The target is the GIY-YIG domain of UvrABC system protein C from Anaplasma phagocytophilum.

Target sequence: SVPGVYKMFGTEDRLLYVGKAKDLKKRLSSYLSINRMSVNVYTMVKQIVRLEITVTENETEALLLEAKLIKSLKPKYNI

Starting antibody Fv, numbered sequentially along each chain (H: marks heavy, L: light, and target residues have no prefix): VH: QVQLVQSGAEVKKPGSSVKVSCKASGGTFSSNILSWVRQAPGQGLEWMGGINPFNGVRNYAQKFQGRVTITADESTSTAYMELSSLRSEDTAVYYCARENDAPFSYSFEYWGRGTLVTVSS VL: DIQMTQSPSTLSASVGDRVTITCRASEGDDNDLAWYQQKPGKAPKLLIYKDTSLQSGVPSRFSGSRSGTEFTLTISSLQPDDFATYYCQQEEDGTYTFGGGTKVEIK

Here is the predicted structure of the unmutated complex.
Amino acid sequence: SVPGVYKMFGTEDRLLYVGKAKDLKKRLSSYLSINRMSVNVYTMVKQIVRLEITVTENETEALLLEAKLIKSLKPKYNI
Amino acid sequence: QVQLVQSGAEVKKPGSSVKVSCKASGGTFSSNILSWVRQAPGQGLEWMGGINPFNGVRNYAQKFQGRVTITADESTSTAYMELSSLRSEDTAVYYCARENDAPFSYSFEYWGRGTLVTVSS
Amino acid sequence: DIQMTQSPSTLSASVGDRVTITCRASEGDDNDLAWYQQKPGKAPKLLIYKDTSLQSGVPSRFSGSRSGTEFTLTISSLQPDDFATYYCQQEEDGTYTFGGGTKVEIK
Repeated sequence: SVPGVYKMFGTEDRLLYVGKAKDLKKRLSSYLSINRMSVNVYTMVKQIVRLEITVTENETEALLLEAKLIKSLKPKYNI
Repeated sequence: QVQLVQSGAEVKKPGSSVKVSCKASGGTFSSNILSWVRQAPGQGLEWMGGINPFNGVRNYAQKFQGRVTITADESTSTAYMELSSLRSEDTAVYYCARENDAPFSYSFEYWGRGTLVTVSS
Repeated sequence: DIQMTQSPSTLSASVGDRVTITCRASEGDDNDLAWYQQKPGKAPKLLIYKDTSLQSGVPSRFSGSRSGTEFTLTISSLQPDDFATYYCQQEEDGTYTFGGGTKVEIK
């Protein structure tokens, strides 16, 4: 498991979502759970065509990077 | 903005059941999970269960499995929580709560005002 | 169900103090944590979600942090409006769990 930040892109490099995780593989697979699949999650997930992953040295670095990217890039589905 | 309006206070006898309603307005009823959270006098918050209106999945806290039933009526934008076999320790304020519309939020942004259910002999 | 241990249960503080409240999860998971404030007779109010994200309209003196299974809510300079009970909360695969609460009282 490695800490990091991920970006979810739709067509034409449209940035849909930015998130962080301690274990990127486990975190991303959990999002497909029937117990967590709301209409908003489904709507976003069906648009994804590409993932971009940035590994960080630790969880603190991932957290700071996530916050910076959300603020600067204003992904469609982040609040 | 989403508003959650709950049914009024109830007084119940031990052994009976109660059904509390929660009507959503100002947003899409099926957007995200609606949950029921209770709080006994002077005590903490206790999640009871929830319903995902998109796919109909219901999840209940282990403590309430078998006694609680959560349902939703999309035509009236109303959710219901029914708790059976009431005991005095079920006396509490019962809140409905809903996650915000953002994916992966897993937190309750919208809350009803609560419904007091009193169970007395 | 995930278990949350919140401490302290009661905390006495003065206006202007830096206040720290801790939640510990029973397992080393990657689940996000939320913080709520509740005043008597009122529904809880969401303060922090996803460990560190400040809910709209919440003063910047509130902040959240995480280290492994230990989560912290910090109020940098306590104000009179902040005397309340605070709860943490996590979700795991469709089920939710609240911590036991921390009552912040005037010293």

All structures and binding effects here are computed predictions, not experimental findings.

## Trial 1

Problem: H:Asp101 in CDR-H3 hydrogen-bonds through its backbone to Asn40. Is this binder improved by H:D101N?

Solution: It appears not; predicted binding is about the same, and the mutation is dropped. The bond persists, presumably because it does not depend on the side chain's charge.

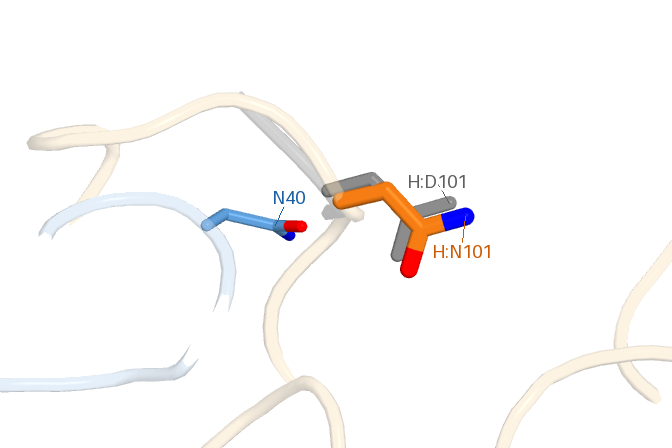
H:D101N beside Asn40, with the old side chain gray, the new one orange and the target blue. Dashes in these pictures mark polar contacts in a single prediction; some don't hold up in repeat predictions, and the text doesn't count them.

## Trial 2

Problem: H:Ser31 in CDR-H1 only grazes Ser38, Val39 and Asn40. Is the interaction likely to be reinforced by H:S31G?

Solution: Yes, likely reinforced, making this the best design so far. H:Gly31 forms a backbone-to-backbone hydrogen bond with Val39, perhaps because glycine lets the loop approach more closely. H:Ile33 and H:Glu99 also gain contacts with Ser38, and H:Phe104 with Met8.

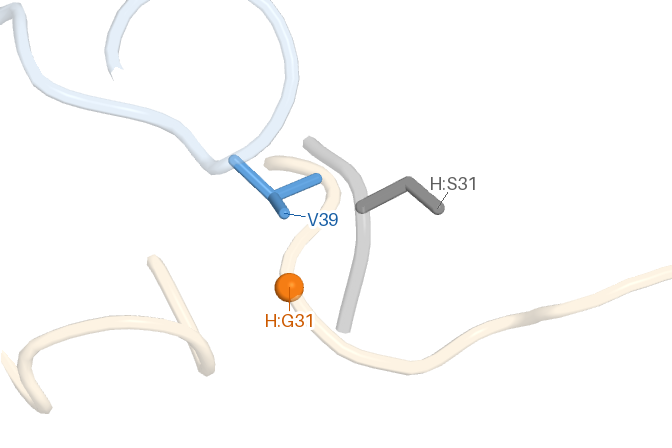
H:S31G near Val39, with the old binder laid onto the new pose.

## Trial 3

Problem: H:Phe54 in CDR-H2 rests on Met37, Ser38, Val39 and Tyr42. H:Phe104 in CDR-H3 nestles among Met8, Tyr17, Tyr31, Val41, Met44 and Val45. L:Asp30 in CDR-L1 contacts Ala21 through Asp23 and forms a salt bridge with Arg27. What does H:F54M + H:F104Y + L:D30Q do to the strength of the complex?

Solution: It is predicted to weaken it greatly. H:Met54 loses Ser38 and Tyr42, H:Tyr104 loses Met8 and Val45, and L:Gln30 keeps only a hydrogen bond to Arg27. Any of these losses could contribute.

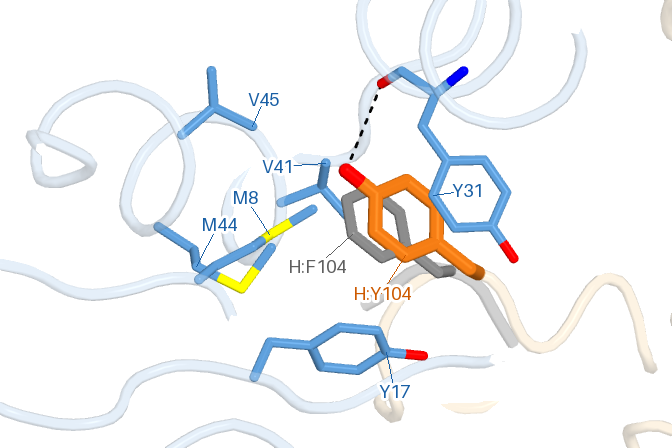
H:F104Y among Met8, Tyr17, Tyr31, Val41, Met44 and Val45.

## Trial 4

Problem: H:Arg58 in CDR-H2 has no lasting contact with the target. How would binding shift if the binder took on H:R58T?

Solution: It would likely weaken. Threonine makes no steady contact either, but H:Gly31 trades its Val39 bond for bonds to Ser38 and Asn40, and H:Phe54 loses Met37. The effect seems indirect, possibly through loop shape.

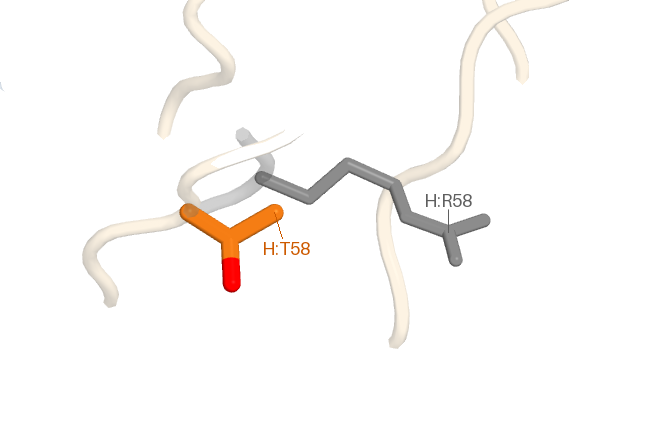
H:R58T, with no target residue close enough to draw.

## Trial 5

Problem: H:Tyr106 in CDR-H3 lies against Tyr31 and Arg36. Is this binder improved by H:Y106H?

Solution: It appears not; predicted binding worsens. Histidine keeps Arg36 but loses Tyr31, suggesting that its smaller ring covers too little of this surface.

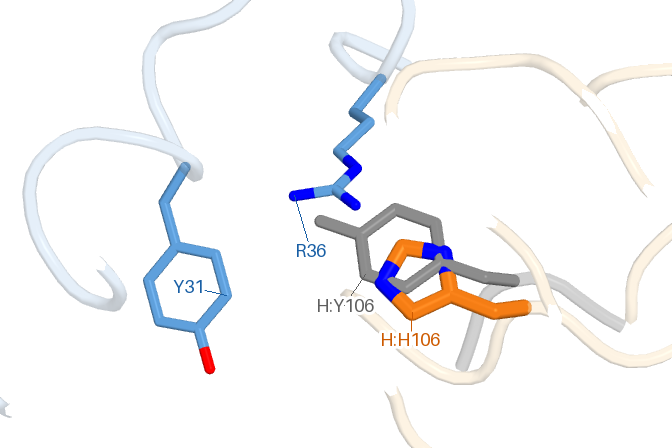
H:Y106H beside Tyr31 and Arg36.

## Trial 6

Problem: L:Asp93 in CDR-L3 hydrogen-bonds to Ser33 and Asn35. Is the interaction likely to be reinforced by L:D93Y?

Solution: No, likely badly undermined. Tyrosine loses both bonds and only brushes Asn35 and Arg36. This polar target loop seems to suit a compact hydrogen-bond acceptor better than a bulky ring.

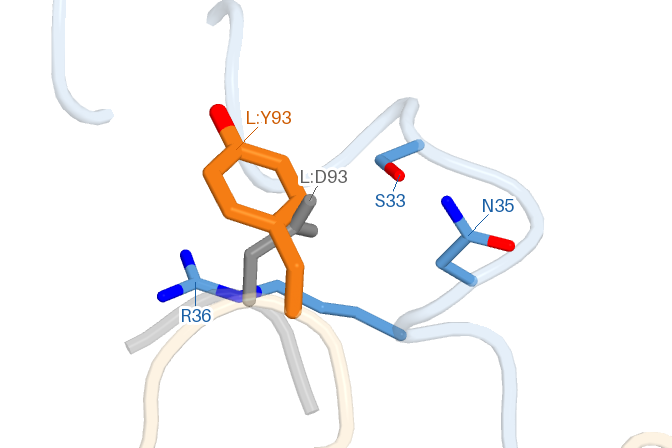
L:D93Y near Ser33, Asn35 and Arg36.

## Trial 7

Problem: H:Phe104 occupies the largely hydrophobic pocket of Met8, Tyr17, Tyr31, Val41, Met44 and Val45. What does H:F104Y alone do to the strength of the complex?

Solution: It weakens it, according to the prediction. Contacts with Met8 and Val45 again disappear. The added hydroxyl probably fits poorly among these nonpolar side chains.

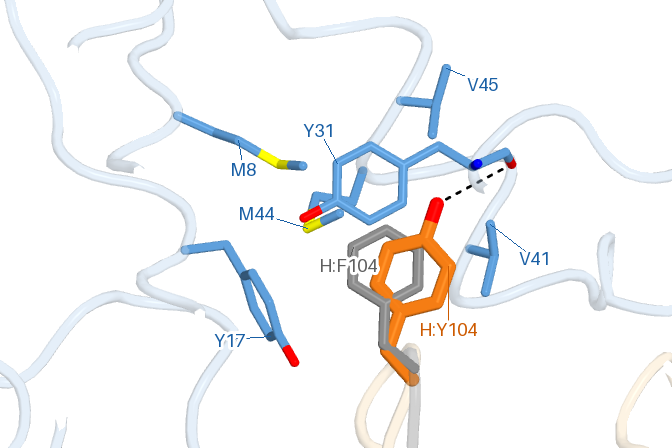
H:F104Y with Met8, Tyr17, Tyr31, Val41, Met44 and Val45.

## Trial 8

Problem: H:Phe54 covers Met37, Ser38, Val39 and Tyr42, where a target loop enters a helix. How would binding shift if the binder took on H:F54L?

Solution: It would likely weaken. Leucine retains only Tyr42. Hydrophobicity alone seems insufficient, and the patch probably needs a broad, flat ring.

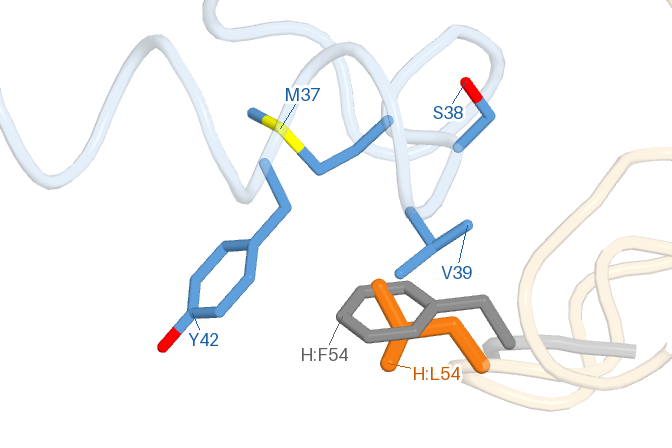
H:F54L beside Met37, Ser38, Val39 and Tyr42.

## Trial 9

Problem: H:Tyr106 spans Tyr31 and Arg36. Is this binder improved by H:Y106V?

Solution: It appears not; modelled binding worsens, although L:Tyr49 gains a contact with Ile79. Valine loses Tyr31 and hardly reaches Arg36. Like histidine, it is probably too small.

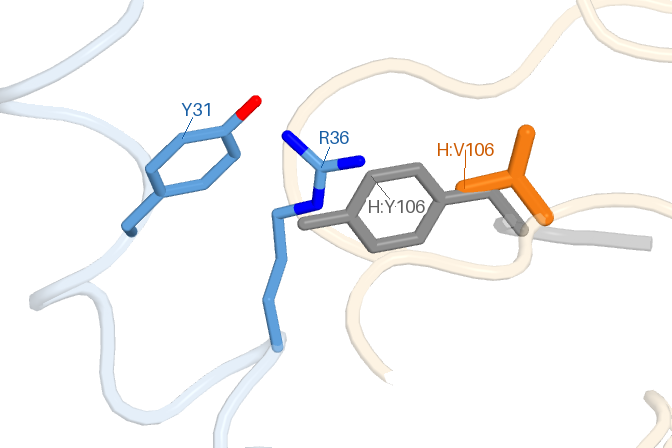
H:Y106V beside Tyr31 and Arg36.

## Trial 10

Problem: H:Ile33 in CDR-H1 touches Ser38, H:Ala102 in CDR-H3 touches Ile79, and L:Gly94 in CDR-L3 skims Asn35 and Arg36. Is the interaction likely to be reinforced by H:I33S + H:A102H + L:G94E?

Solution: No, likely severely undermined. The binder cannot be placed reliably on the target, so there are no contacts to explain the result or single out one mutation.

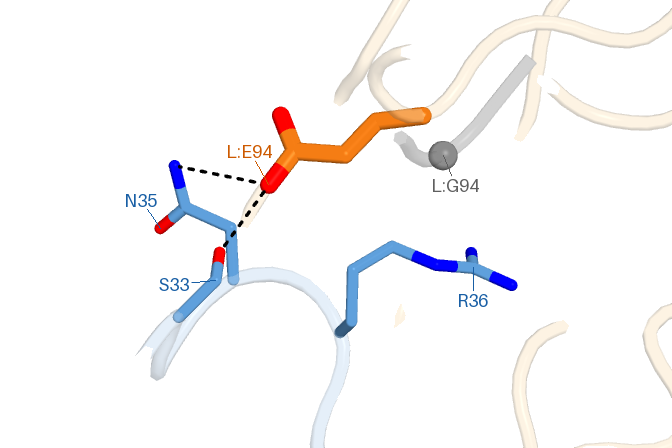
L:G94E with Ser33, Asn35 and Arg36.

## Trial 11

Problem: H:Phe54 covers the patch from Met37 to Tyr42, neighboring H:Asn55 hydrogen-bonds to the Ile34 backbone, and L:Asp29 in CDR-L1 grazes Lys22. What does H:F54M + H:N55S + L:D29R do to the strength of the complex?

Solution: It is expected to weaken it. H:Met54 keeps only Val39 and Tyr42, H:Ser55 loses the Ile34 bond, and L:Arg29 finds no steady partner. A looser CDR-H2 grip is a plausible cause, though no mutation is isolated.

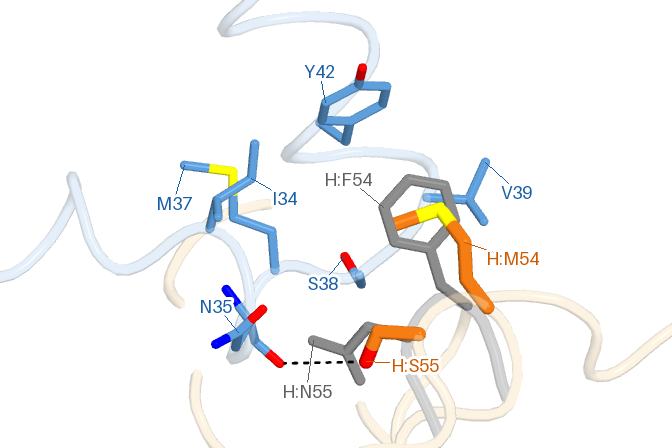
H:F54M + H:N55S near Ile34, Asn35, Met37, Ser38, Val39 and Tyr42.

## Trial 12

Problem: H:Val57 in CDR-H2 leans on Ile34. How would binding shift if the binder took on H:V57T?

Solution: It would probably strengthen, and this becomes the best design so far. Threonine keeps the contact, and H:Asn55 now also presses against Ile34. A similar shape with a hydroxyl may suit this partly polar loop, though the contacts explain little.

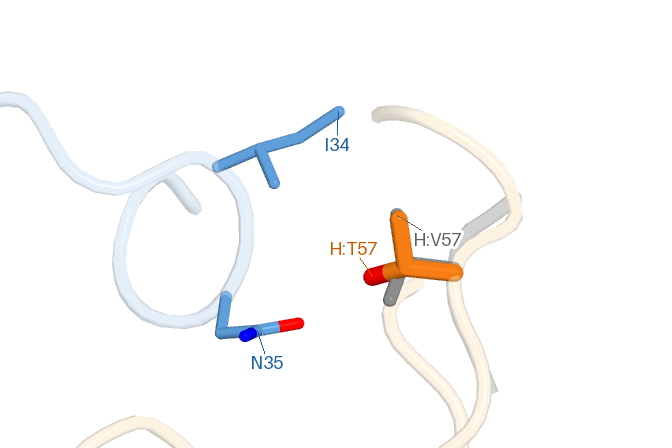
H:V57T beside Ile34 and Asn35.

## Trial 13

Problem: H:Asn32 in CDR-H1 brushes Val39 and Asn40. In CDR-H3, H:Glu99 hydrogen-bonds to Ser38 and H:Ala102 touches Ile79. Is this binder improved by H:N32Y + H:E99I + H:A102R?

Solution: It appears so; predicted binding improves, and all three mutations join the best design so far. H:Tyr32 lies against Val39 and Asn40, the H:Arg102 backbone bonds to Asn40, and H:Tyr106 gains a bond to the Arg36 backbone. These gains may outweigh fading Ser38 contacts at H:Ile99 and H:Ile33 and the approach of L:Lys50 to like-charged Arg27. The credit belongs to the set.

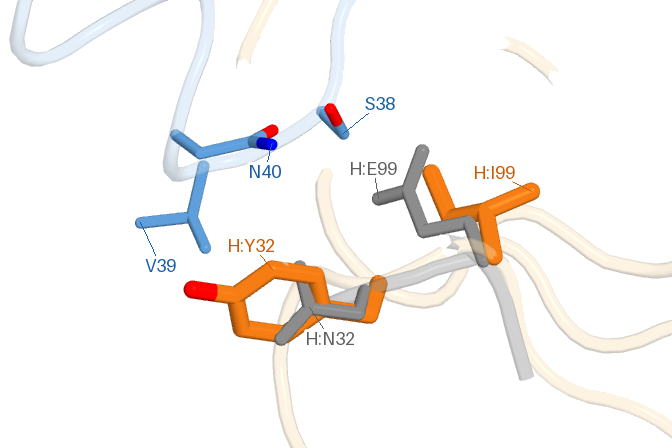
H:N32Y + H:E99I beside Ser38, Val39 and Asn40.

## Trial 14

Problem: H:Ser30 in CDR-H1 grazes Val39, L:Asn31 in CDR-L1 grazes Arg27, and L:Glu92 in CDR-L3 has no steady partner. Is the interaction likely to be reinforced by H:S30N + L:N31P + L:E92D?

Solution: No, likely left as is, and the set is dropped. None of the new residues makes firm contact. L:Asp29 gains a salt bridge with Lys26 while L:Asp30 loses its Asp23 bond, changes that may offset each other.

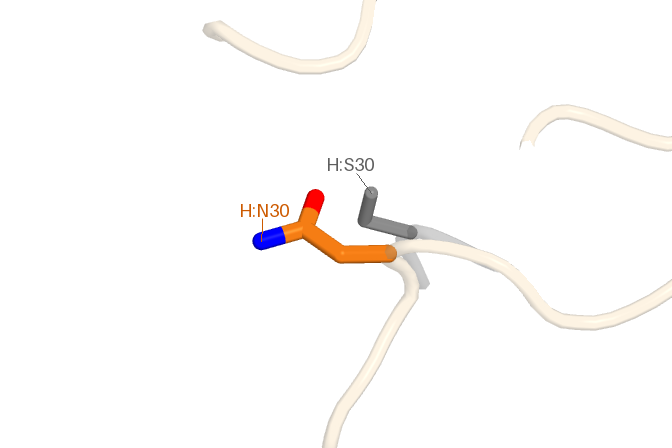
H:S30N, with no target residue near enough to show.

## Trial 15

Problem: L:Gly94 lightly touches Asn35 and Arg36. What does L:G94E alone do to the strength of the complex?

Solution: It is predicted to weaken it sharply. Glutamate contacts Asn35 and bonds to the Arg36 backbone, but H:Asn59 loses its Asn35 bond and H:Pro103 loses Val41. The added side chain may crowd its neighbors or strain a turn that needs glycine.

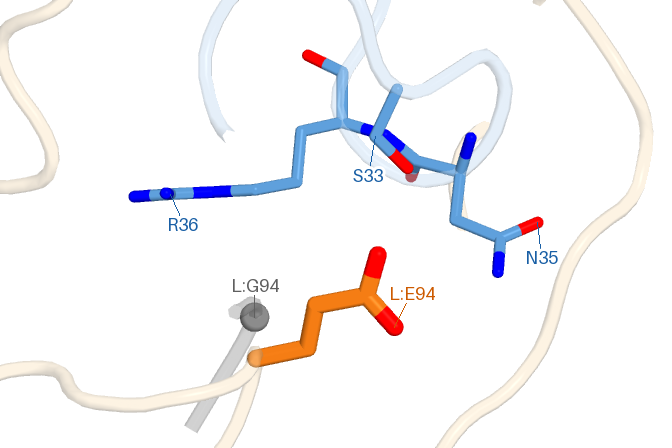
L:G94E beside Ser33, Asn35 and Arg36.

## Trial 16

Problem: H:Ser30 sits at the edge of the interface, just reaching Val39. How would binding shift if the binder took on H:S30N alone?

Solution: It would probably not shift, and the mutation is dropped. Asparagine touches Val39 just as lightly, so this position seems to contribute little.

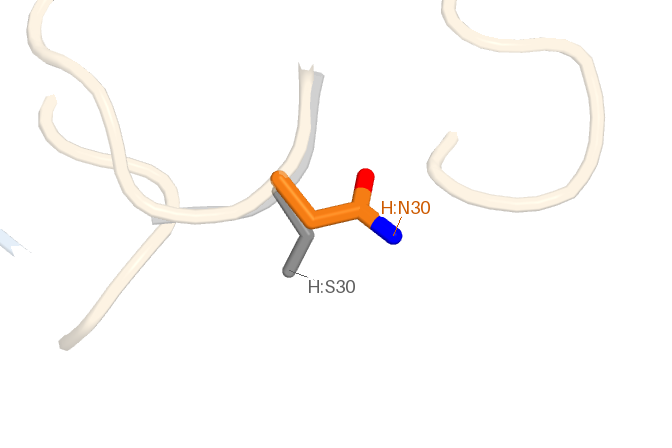
H:S30N, with no target residue within drawing distance.

## What the target wants

The best design overall carries H:S31G + H:N32Y + H:V57T + H:E99I + H:A102R. It is predicted to bind far better than the start, with moderate confidence in the modelled interface.

Final sequence: VH: QVQLVQSGAEVKKPGSSVKVSCKASGGTFSGYILSWVRQAPGQGLEWMGGINPFNGTRNYAQKFQGRVTITADESTSTAYMELSSLRSEDTAVYYCARINDRPFSYSFEYWGRGTLVTVSS VL: DIQMTQSPSTLSASVGDRVTITCRASEGDDNDLAWYQQKPGKAPKLLIYKDTSLQSGVPSRFSGSRSGTEFTLTISSLQPDDFATYYCQQEEDGTYTFGGGTKVEIK

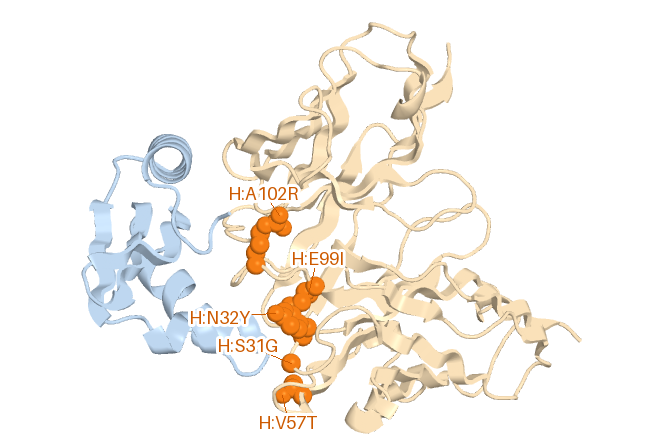
The final complex, with the target pale blue, the binder pale orange and side chains that differ from the start as orange spheres.

The predictions favor three aromatic anchors: H:Phe104 in the pocket lined by Met8, Val41, Met44 and Val45, H:Phe54 across the patch from Met37 to Tyr42, and H:Tyr106 against Arg36. Near Val39 and Asn40, they favor H:Gly31 for a backbone bond and, as a set, H:Tyr32, H:Ile99 and H:Arg102.

Along the loop from Ser33 to Arg36, they favor compact polar residues such as L:Asp93 and H:Thr57, with glycine at L:94. Acidic L:Asp30, L:Asp32, L:Asp51 and L:Glu91 complement Lys20, Arg27 and Arg36 in the model, though none is tested alone.

The predictions argue against smaller residues at H:54 or H:106, a hydroxyl at H:104, a bulky ring at L:93, glutamate at L:94, and threonine in place of H:Arg58, even though that arginine has no steady contact with the target.